Designing a minibinder for 2-amino-4-hydroxy-6-hydroxymethyldihydropteridine diphosphokinase

The target is 2-amino-4-hydroxy-6-hydroxymethyldihydropteridine diphosphokinase from Actinomycetota.

Target sequence: MTRAVIALGANLGNRAETIAAAIERLGATDGVDVVVVSELVENIAIRPDGPDDTHPSYLNGVAIVETTLPAAGLLAALHAIEDAHGRTRTERWGDRTLDLDLIVFGDLIEDGNLVIPHPRAHERSFVLVPWLSIDPDATIPGRGPVRDLPAAVPA

Starting binder sequence: MTLREFKKQILKIVFIEKGAQSYQEVKEFLSKPESREEVEELAKNLGISKEKILELVEELEEEEQ

Here is the predicted structure of the unmutated complex.
């Protein structure tokens, strides 16, 4: 089995239930076992137009899975879950954004049809901080220990 | 956290966002007929039964007393 790290995010509607449903569906996928999930934390996006009542914050977290799927197979499963929870951007009520990002897949480094590790994860505190909270020894293949990355500090 | 503890966190977030001010209000919500469809959807999203939801809520209540 291969260990993979998945970043979780949702910012509209029933955010916590959306993430919970995604985790449940991920664990029900043949060849995928959800090992541990981080605490979900609320992250307020800094916006040029400032806060208002119609701009909800993100809930973010990280899940660690073990899988028998190849990286492309796991990514396809993540996309299928996102599609099942995605709605058109034109529907205000019920419009839900679910983000499931494949961050690392074992020690795989690939820069072709698949880009793994995720090309921006090393810059994202909302990925690195929750990941360290459940795996202090986390590494990004090709970049070294997560704890040594500048973004690995709470915002 | 374990998947069990994760589901407990989800329940806390859900009921805080619904404006519950006590675990008694949460238990009333879980039992009343007007909430049945919403409780069934919550159970589906968590992949557990309504009875398990109540068990987890009771654990949260005990932990905070």
């Amino acid at each position: 089995m291969t260990r993979a790290v998945i970043a979780l995010g949702a910012n509209l509607g029933n955010r916590a239930e959306t993430i919970a449903a995604a985790i449940e569906r991920l664990g029900a996928t043949d060849g995928v076992d959800v090992v541990v999930v981080s605490e979900l934390v609320e992250n307020i996006a800094i916006r040029p137009d400032g806060p208002d009542d119609t701009h909800p914050s993100y809930l973010n977290g990280v899940a660690i899975v073990e899988t028998t799927l190849p990286a492309a197979g796991l990514l396809a499963a993540l996309h299928a879950i996102e599609d099942a929870h995605g709605r058109t951007r034109t529907e205000r009520w019920g419009d839900r954004t679910l983000d499931l990002d494949l961050i690392v897949f074992g020690d795989l480094i690939e820069d072709g049809n698949l880009v793994i590790p995720h090309p921006r994860a090393h810059e994202r505190s909302f990925v690195l901080v929750p990941w360290l909270s459940i795996d202090p020894d986390a590494t990004i293949p090709g970049r070294g220990p997560v704890r040594d990355l500048p973004a690995a500090v709470p915002a | 956290m374990t998947l069990r503890e994760f589901k407990k966190q989800i329940l806390k977030i859900v009921f805080i966002e619904k404006g519950a001010q006590s675990y008694q209000e949460v238990k009333e919500f879980l039992s009343k007929p007007e909430s049945r469809e919403e409780v069934e959807e919550l159970a589906k999203n968590l992949g557990i039964s309504k009875e398990k939801i109540l068990e987890l809520v009771e654990e949260l209540e005990e932990e905070e007393q």

Every structure and outcome described here is a computed prediction, and none rests on a binding measurement.

Would changing the binder's Glu41 to Ser hurt how it sticks to the target? No, the prediction shows no real effect. Glu41 sits in the binder's third helix and has no steady contact with the target, while the serine only grazes the target's Glu17. Removing a negative charge near an acidic target residue might seem helpful, but this position is probably too peripheral for it to matter. The starting design remains the running best.

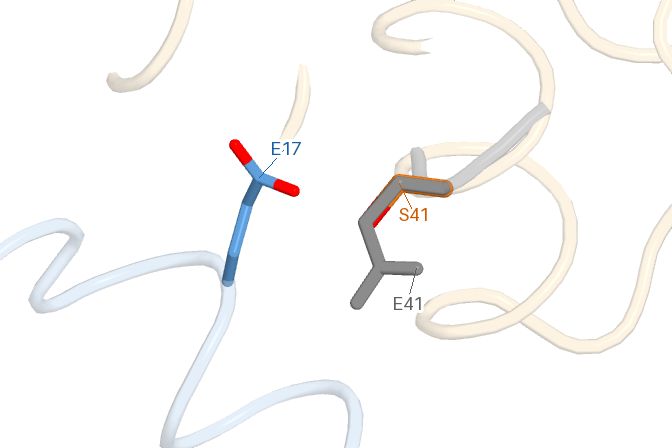
Binder Glu41 to Ser beside the target's Glu17, with the old side chain in gray, the new one in orange and the target in blue. Here and below, any dashes link polar atoms that lie close in one sampled model; some don't hold up in repeat predictions, and the text doesn't count them.

Does replacing Met1 with His, together with Gln9 with Phe, affect how the binder holds the target? It seems to: predicted binding weakens. In the running best, the binder's Met1 makes a backbone-to-backbone hydrogen bond with the target's Val37 and rests against Ser38 and Glu39. Gln9, in the first helix, lies against the target's Glu39 and Leu40 and hydrogen bonds to the Leu40 backbone.

The variant cannot be placed reliably on the target, so its new contacts are unknown. Phenylalanine has no polar side-chain group to supply a hydrogen bond, and histidine is less pliable than methionine. Either change could be responsible, and neither is kept.

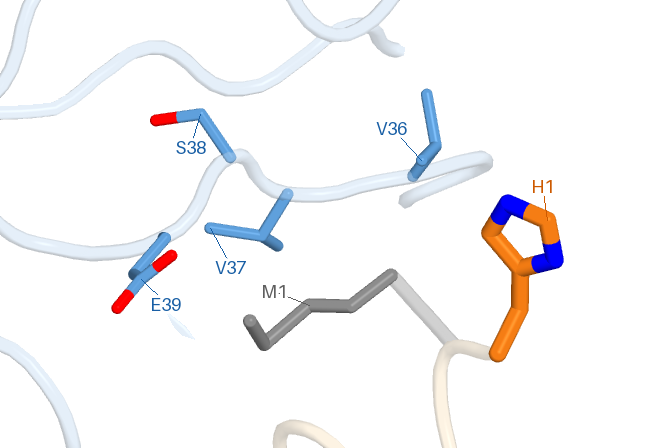
Binder Met1 to His, with the variant laid onto the earlier design's pose, near the target's Val36, Val37, Ser38 and Glu39.

Does Ile10 to Tyr improve the binder's fit with the target? No, predicted binding becomes far worse. Ile10, in the first helix, lies against Ala16 and Ala20, which are one turn apart on a target helix. Alanines present a low, nonpolar surface that lets a neighboring helix come close. With tyrosine, the model finds no dependable binding arrangement, plausibly because the large ring holds the two helices apart. Isoleucine stays.

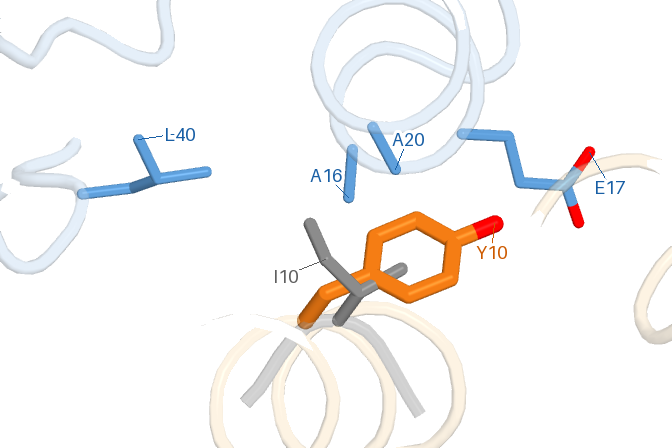
Binder Ile10 to Tyr among the target's Ala16, Glu17, Ala20 and Leu40.

Would Ile10 to Val, combined with Ser22 to Thr, hurt binding? No, the pair is predicted to make little difference. Valine is one carbon smaller than isoleucine and still reaches the target's Ala16 and Ala20, so the same nonpolar contacts survive. Binder position 22 lies in a loop and has no lasting contact with the target as either residue. The trial cannot separate the effects of the two replacements, and the running best is unchanged.

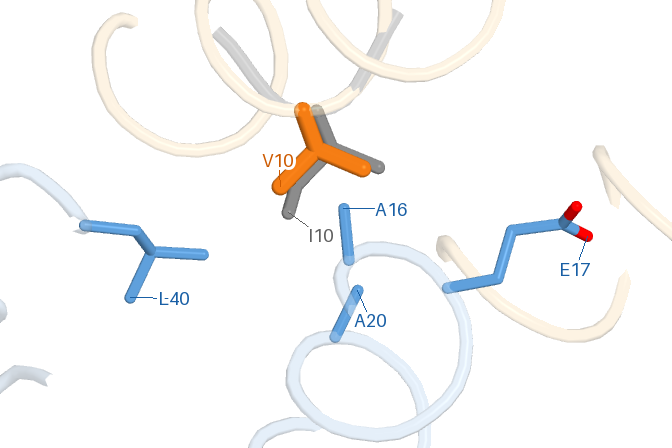
Binder Ile10 to Val among the target's Ala16, Glu17, Ala20 and Leu40.

Is binding affected when Ile10 to Tyr comes with Leu42 to Met? It appears so: predicted binding weakens greatly. The binder's Leu42, in the third helix, normally leans on the target's Glu17, while Ile10 covers the target's Ala16 and Ala20. With both replaced, the binder's position becomes uncertain. Tyrosine caused a large loss on its own, so it is probably enough to explain this one. Methionine does not rescue it, though its separate effect is unknown. Both are dropped.

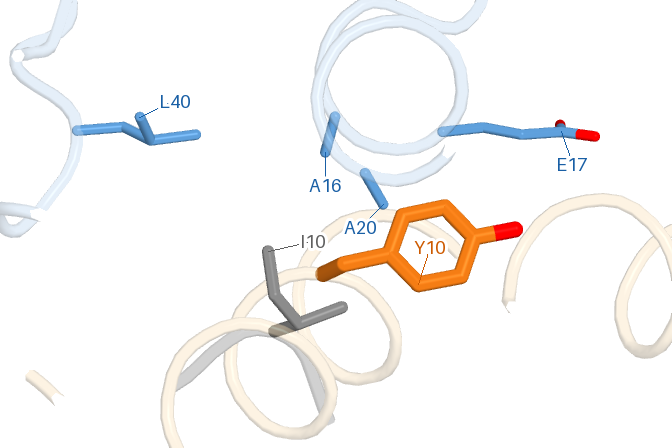
Binder Ile10 to Tyr, from the variant also carrying Leu42 to Met, near the target's Ala16, Glu17, Ala20 and Leu40.

Does Leu46 to Gln make the binder a better match for the target? No, binding is predicted to worsen. Leu46, in the third helix, only brushes the target's Ala20 and Glu24, and the glutamine variant has no trustworthy modelled position. Such light contacts hardly explain the loss. One possibility is that the nonpolar leucine helps hold the binder's own helices together, a job that a polar amide would do poorly. Leucine is retained.

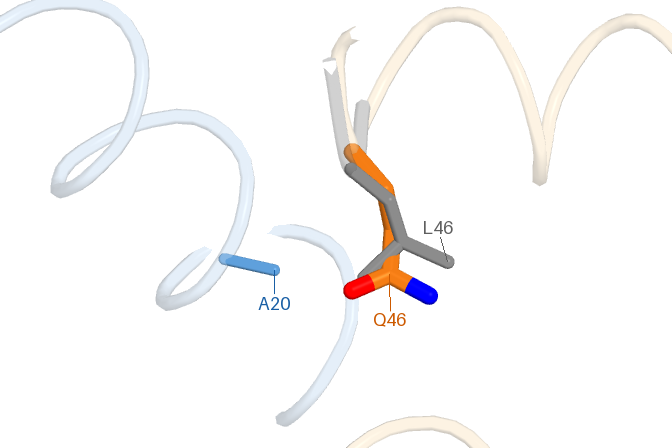
Binder Leu46 to Gln beside the target's Ala20.

Would Lys32 to Ser weaken the binder's hold? No, it likely has no real effect on predicted binding. Neither side chain at this binder loop position keeps contact with the target, so losing the positive charge breaks no interaction across the interface. Elsewhere, the binder's Phe6 loses its contact with the target's Ala20, without an evident cost. The replacement is not carried forward.

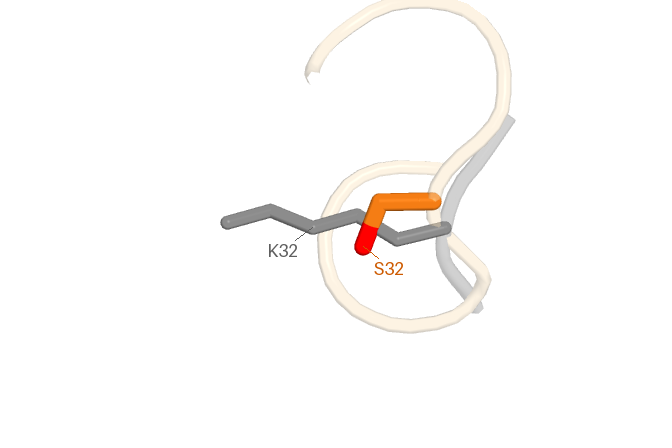
Binder Lys32 to Ser, with no target residue close enough to be drawn.

Does Leu60 to Met affect how the binder binds? It doesn't appear to, as the prediction stays about the same. Position 60 is in the binder's fourth helix, and neither residue makes steady contact with the target. Methionine is nonpolar and close to leucine in size, so it probably fills the same role within the binder. The starting design is still the running best.

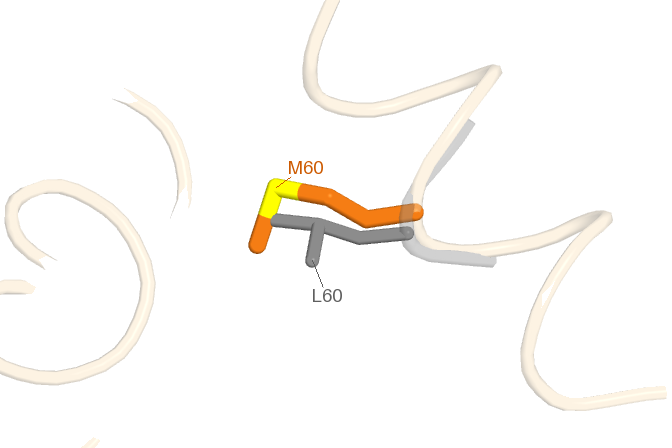
Binder Leu60 to Met, with no target residue near enough to show.

Do Phe6 to Tyr and Asn45 to Ile together improve complementarity? No, predicted binding worsens. The binder's Phe6, in the first helix, sits in a nonpolar patch formed by the target's Ala20, Ile23, Val37 and Leu40. Asn45, in the third helix, hydrogen bonds to the target's Glu17, rests against Glu17 and Ala21, and makes a backbone-to-backbone hydrogen bond with Ala21.

The variant has no reliable placement. Tyrosine may push a hydroxyl group into nonpolar surroundings, and isoleucine cannot offer a side-chain hydrogen bond to the glutamate. The trial does not show which matters more, and both replacements are discarded.

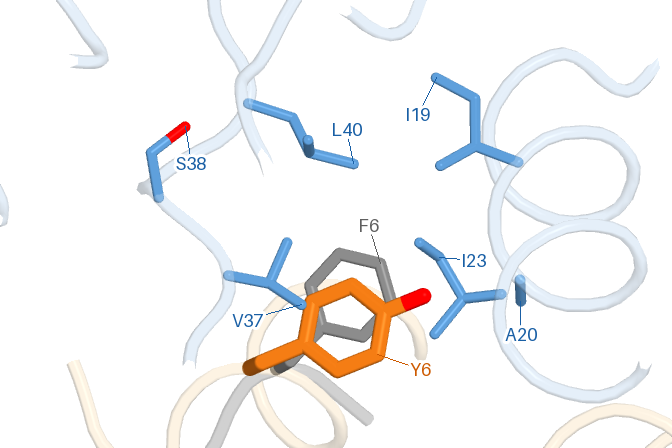
Binder Phe6 to Tyr among the target's Ile19, Ala20, Ile23, Val37, Ser38 and Leu40.

Would Ile13 to Val, along with Gly47 to Leu, hurt binding? Yes, the pair is predicted to hurt a great deal. Ile13, in the binder's first helix, spans the target's Ala16 and Leu59, while Gly47, in a binder loop, just skims the target's Glu24. The model can no longer settle on how the proteins meet. Valine may be too short to fill the space, or the loop may need a backbone shape that glycine adopts more easily than leucine. Neither idea is tested alone, and the original residues stay.

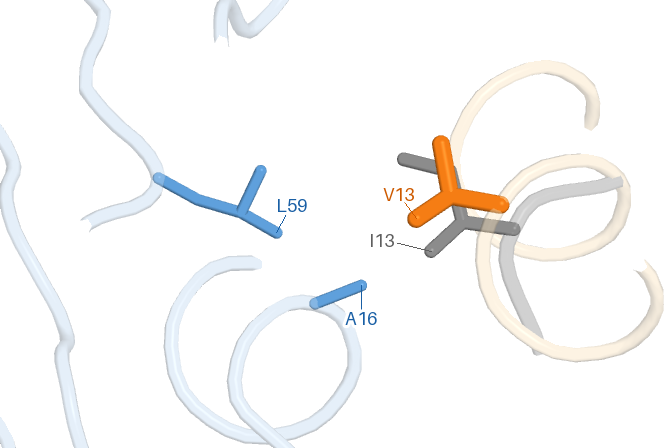
Binder Ile13 to Val near the target's Ala16 and Leu59.

Does Phe6 to Asn, paired with Val14 to Arg, change binding? It seems to: predicted binding is far weaker. Both positions are in the binder's first helix, where Phe6 fills the target's nonpolar patch and Val14 lies against the target's Glu17. A small, polar asparagine would be expected to leave that patch poorly covered. Arginine could in principle pair with the glutamate, but the variant's placement is too uncertain to show it. The loss belongs to the pair, and neither replacement is kept.

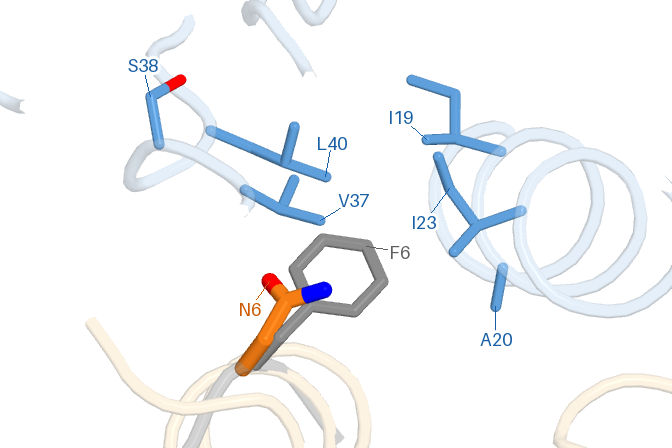
Binder Phe6 to Asn, with the variant laid onto the earlier design's pose, near the target's Ile19, Ala20, Ile23, Val37, Ser38 and Leu40.

Does Leu46 to Asn improve the fit at the interface? No, predicted binding falls sharply. Leucine's light touch on the target's Ala20 and Glu24 again gives way to an uncertain arrangement. Both amides tried here are unfavorable, and the shorter one costs more. That pattern suggests the binder needs nonpolar bulk at position 46, perhaps to support its own fold. Leu46 stays.

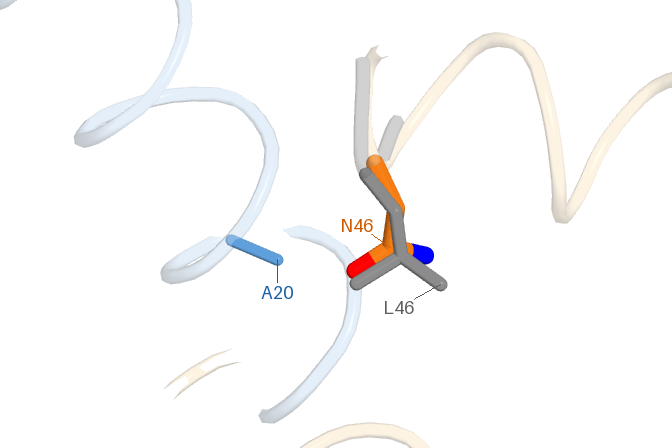
Binder Leu46 to Asn beside the target's Ala20.

Would changing the binder's Leu3 to Ile and its Ala20 to Leu hurt binding? No, the pair is actually predicted to help. Leu3, in the first helix, grazes the target's Ile23, Val34 and Val37, whereas isoleucine grazes only Val34 and Val37. Binder position 20 is in a loop and has no steady target contact before or after. The binder's Phe6 also loses contact with the target's Ala20. These contacts do not explain the gain, and neither replacement can be credited alone. Both go into the new running best.

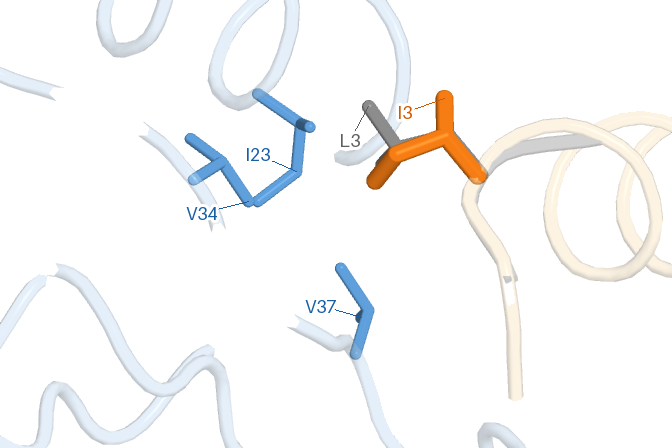
Binder Leu3 to Ile near the target's Ile23, Val34 and Val37.

Does the binder's Gln21 to His affect binding? It seems to: predicted binding improves. This loop position is next to the newly introduced Leu20, and neither glutamine nor histidine keeps contact with the target. Any benefit is presumably indirect, perhaps through the shape of the loop that follows the first helix. His21 joins Ile3 and Leu20 in the running best.

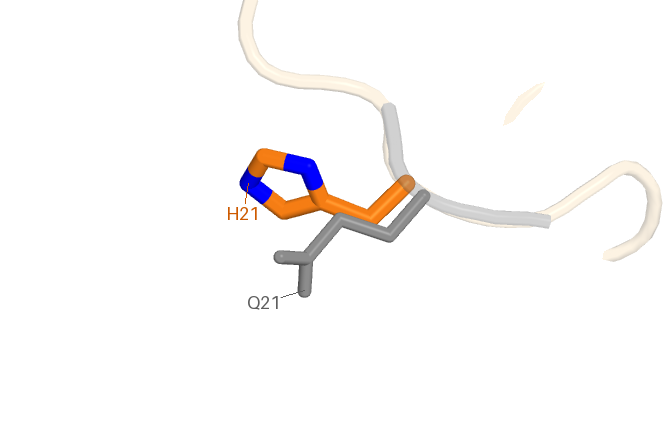
Binder Gln21 to His, with no target residue close enough to be drawn.

Does Asn45 to Lys improve complementarity with the target? No, binding is predicted to worsen. Lysine still lies against the target's Glu17 and Ala21, and it forms a salt bridge with Glu17. However, both asparagine's hydrogen bond to Glu17 and the backbone hydrogen bond with Ala21 disappear. An exposed salt bridge on a long, flexible side chain may be worth less than the close polar fit it replaces. Asn45 stays.

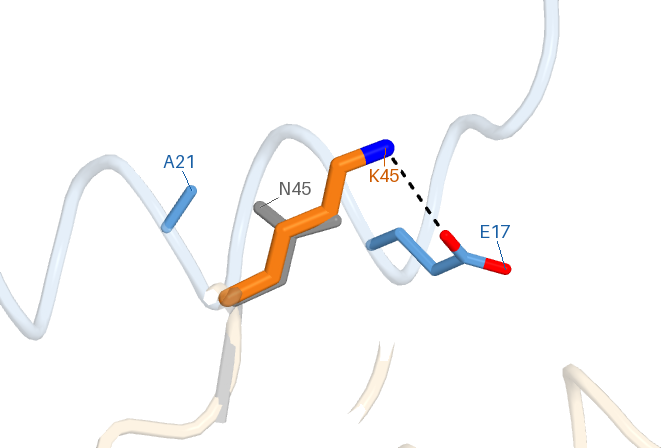
Binder Asn45 to Lys beside the target's Glu17 and Ala21.

Would Ile10 to Val, made alone on the running best, hurt binding? No, this time it is predicted to help. Valine keeps isoleucine's contacts with the target's Ala16 and Ala20. A smaller side chain may let the helices sit more comfortably together, which also fits the large losses with tyrosine. The earlier valine trial showed no gain, but it included Thr22 and lacked Ile3, Leu20 and His21, so the benefit may depend on context. Val10 is carried forward.

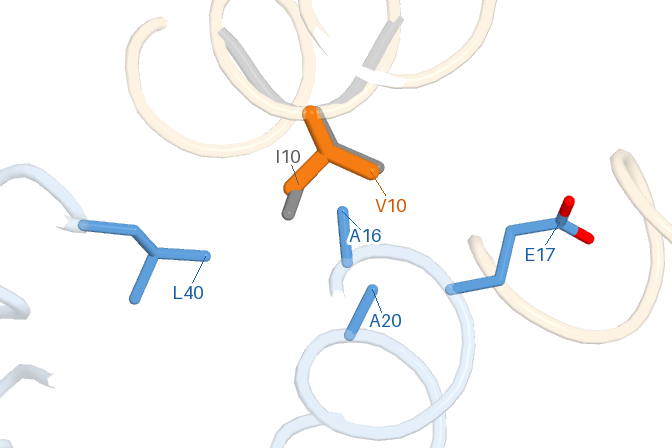
Binder Ile10 to Val, in the design carrying Ile3, Leu20 and His21, near the target's Ala16, Glu17, Ala20 and Leu40.

Does Ser35 to Thr affect how the binder binds? It doesn't appear to, with predicted binding about level. Position 35 is in the binder's third helix and makes no lasting target contact in either form. Threonine keeps the hydroxyl and adds only a methyl group, a modest change away from the interface. The running best keeps serine.

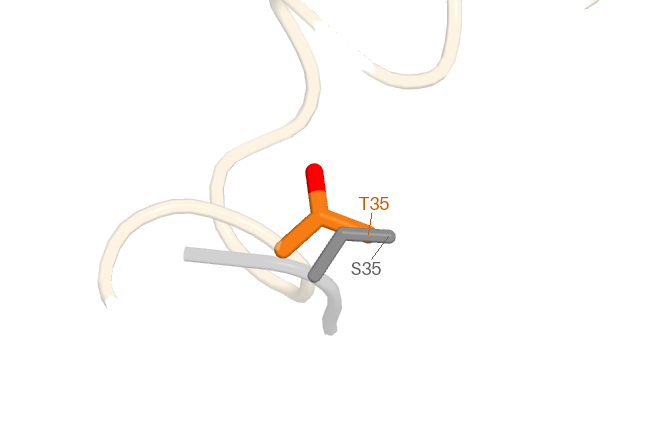
Binder Ser35 to Thr, with no target residue near enough to show.

Does Glu28 to Asp improve the match with the target? No, predicted binding is essentially unchanged. The replacement shortens an acidic side chain in the binder's second helix while preserving its charge, and neither version has steady contact with the target. Glu28 is retained.

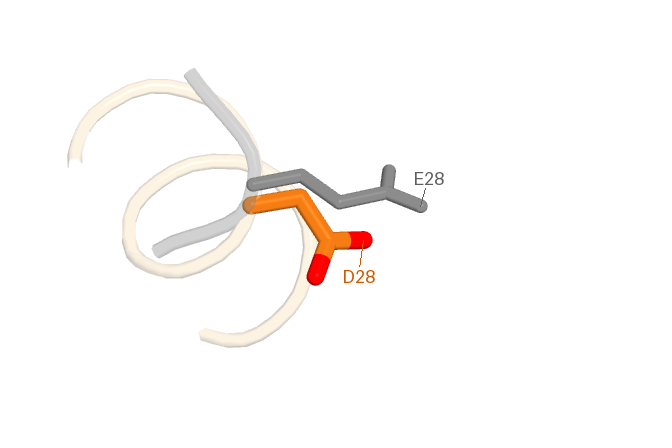
Binder Glu28 to Asp, with no target residue close enough to be drawn.

The best design overall carries Leu3 to Ile, Ile10 to Val, Ala20 to Leu and Gln21 to His. It is predicted to bind far better than the starting design, and its interface is modelled with confidence. The contacts are largely those of the start: the binder's Phe6 again touches the target's Ala20, and Ile13 now also reaches the target's Leu40.

Final binder sequence: MTIREFKKQVLKIVFIEKGLHSYQEVKEFLSKPESREEVEELAKNLGISKEKILELVEELEEEEQ

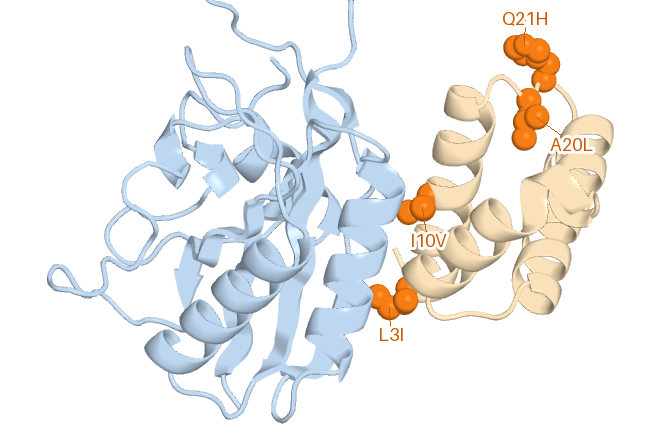
The final complex, with the target in pale blue, the binder in pale orange and the side chains that differ from the start as orange spheres.

For this target, the predictions favor a binder helix with nonpolar side chains sized to the surface beneath them. Phe6 covers the target's Ala20, Ile23, Val37 and Leu40, a compact Val10 sits over Ala16 and Ala20, and Ile13 reaches Ala16, Leu40 and Leu59. The binder's Val14 and Leu42 lie against the target's Glu17.

Around these, the favored design keeps hydrogen bonds from Met1 and Gln9 to the target's backbone, and a short, polar Asn45 at the target's Glu17 and Ala21. The binder's Lys7 pairs with the target's Glu24, and the binder's Glu17 with the target's Arg15, although neither salt bridge is tested by a replacement. Ile3 with Leu20, and His21, are also favored, for reasons the contacts leave open.

The predictions argue most directly against a bulky tyrosine at binder position 10, a polar amide at 46 and lysine at 45. Replacements at 1, 6, 9, 13, 14, 42 and 47 lose only in pairs, so they call for caution without proving each residue essential. The changes tried at 28, 32, 35, 41 and 60 offer no predicted gain.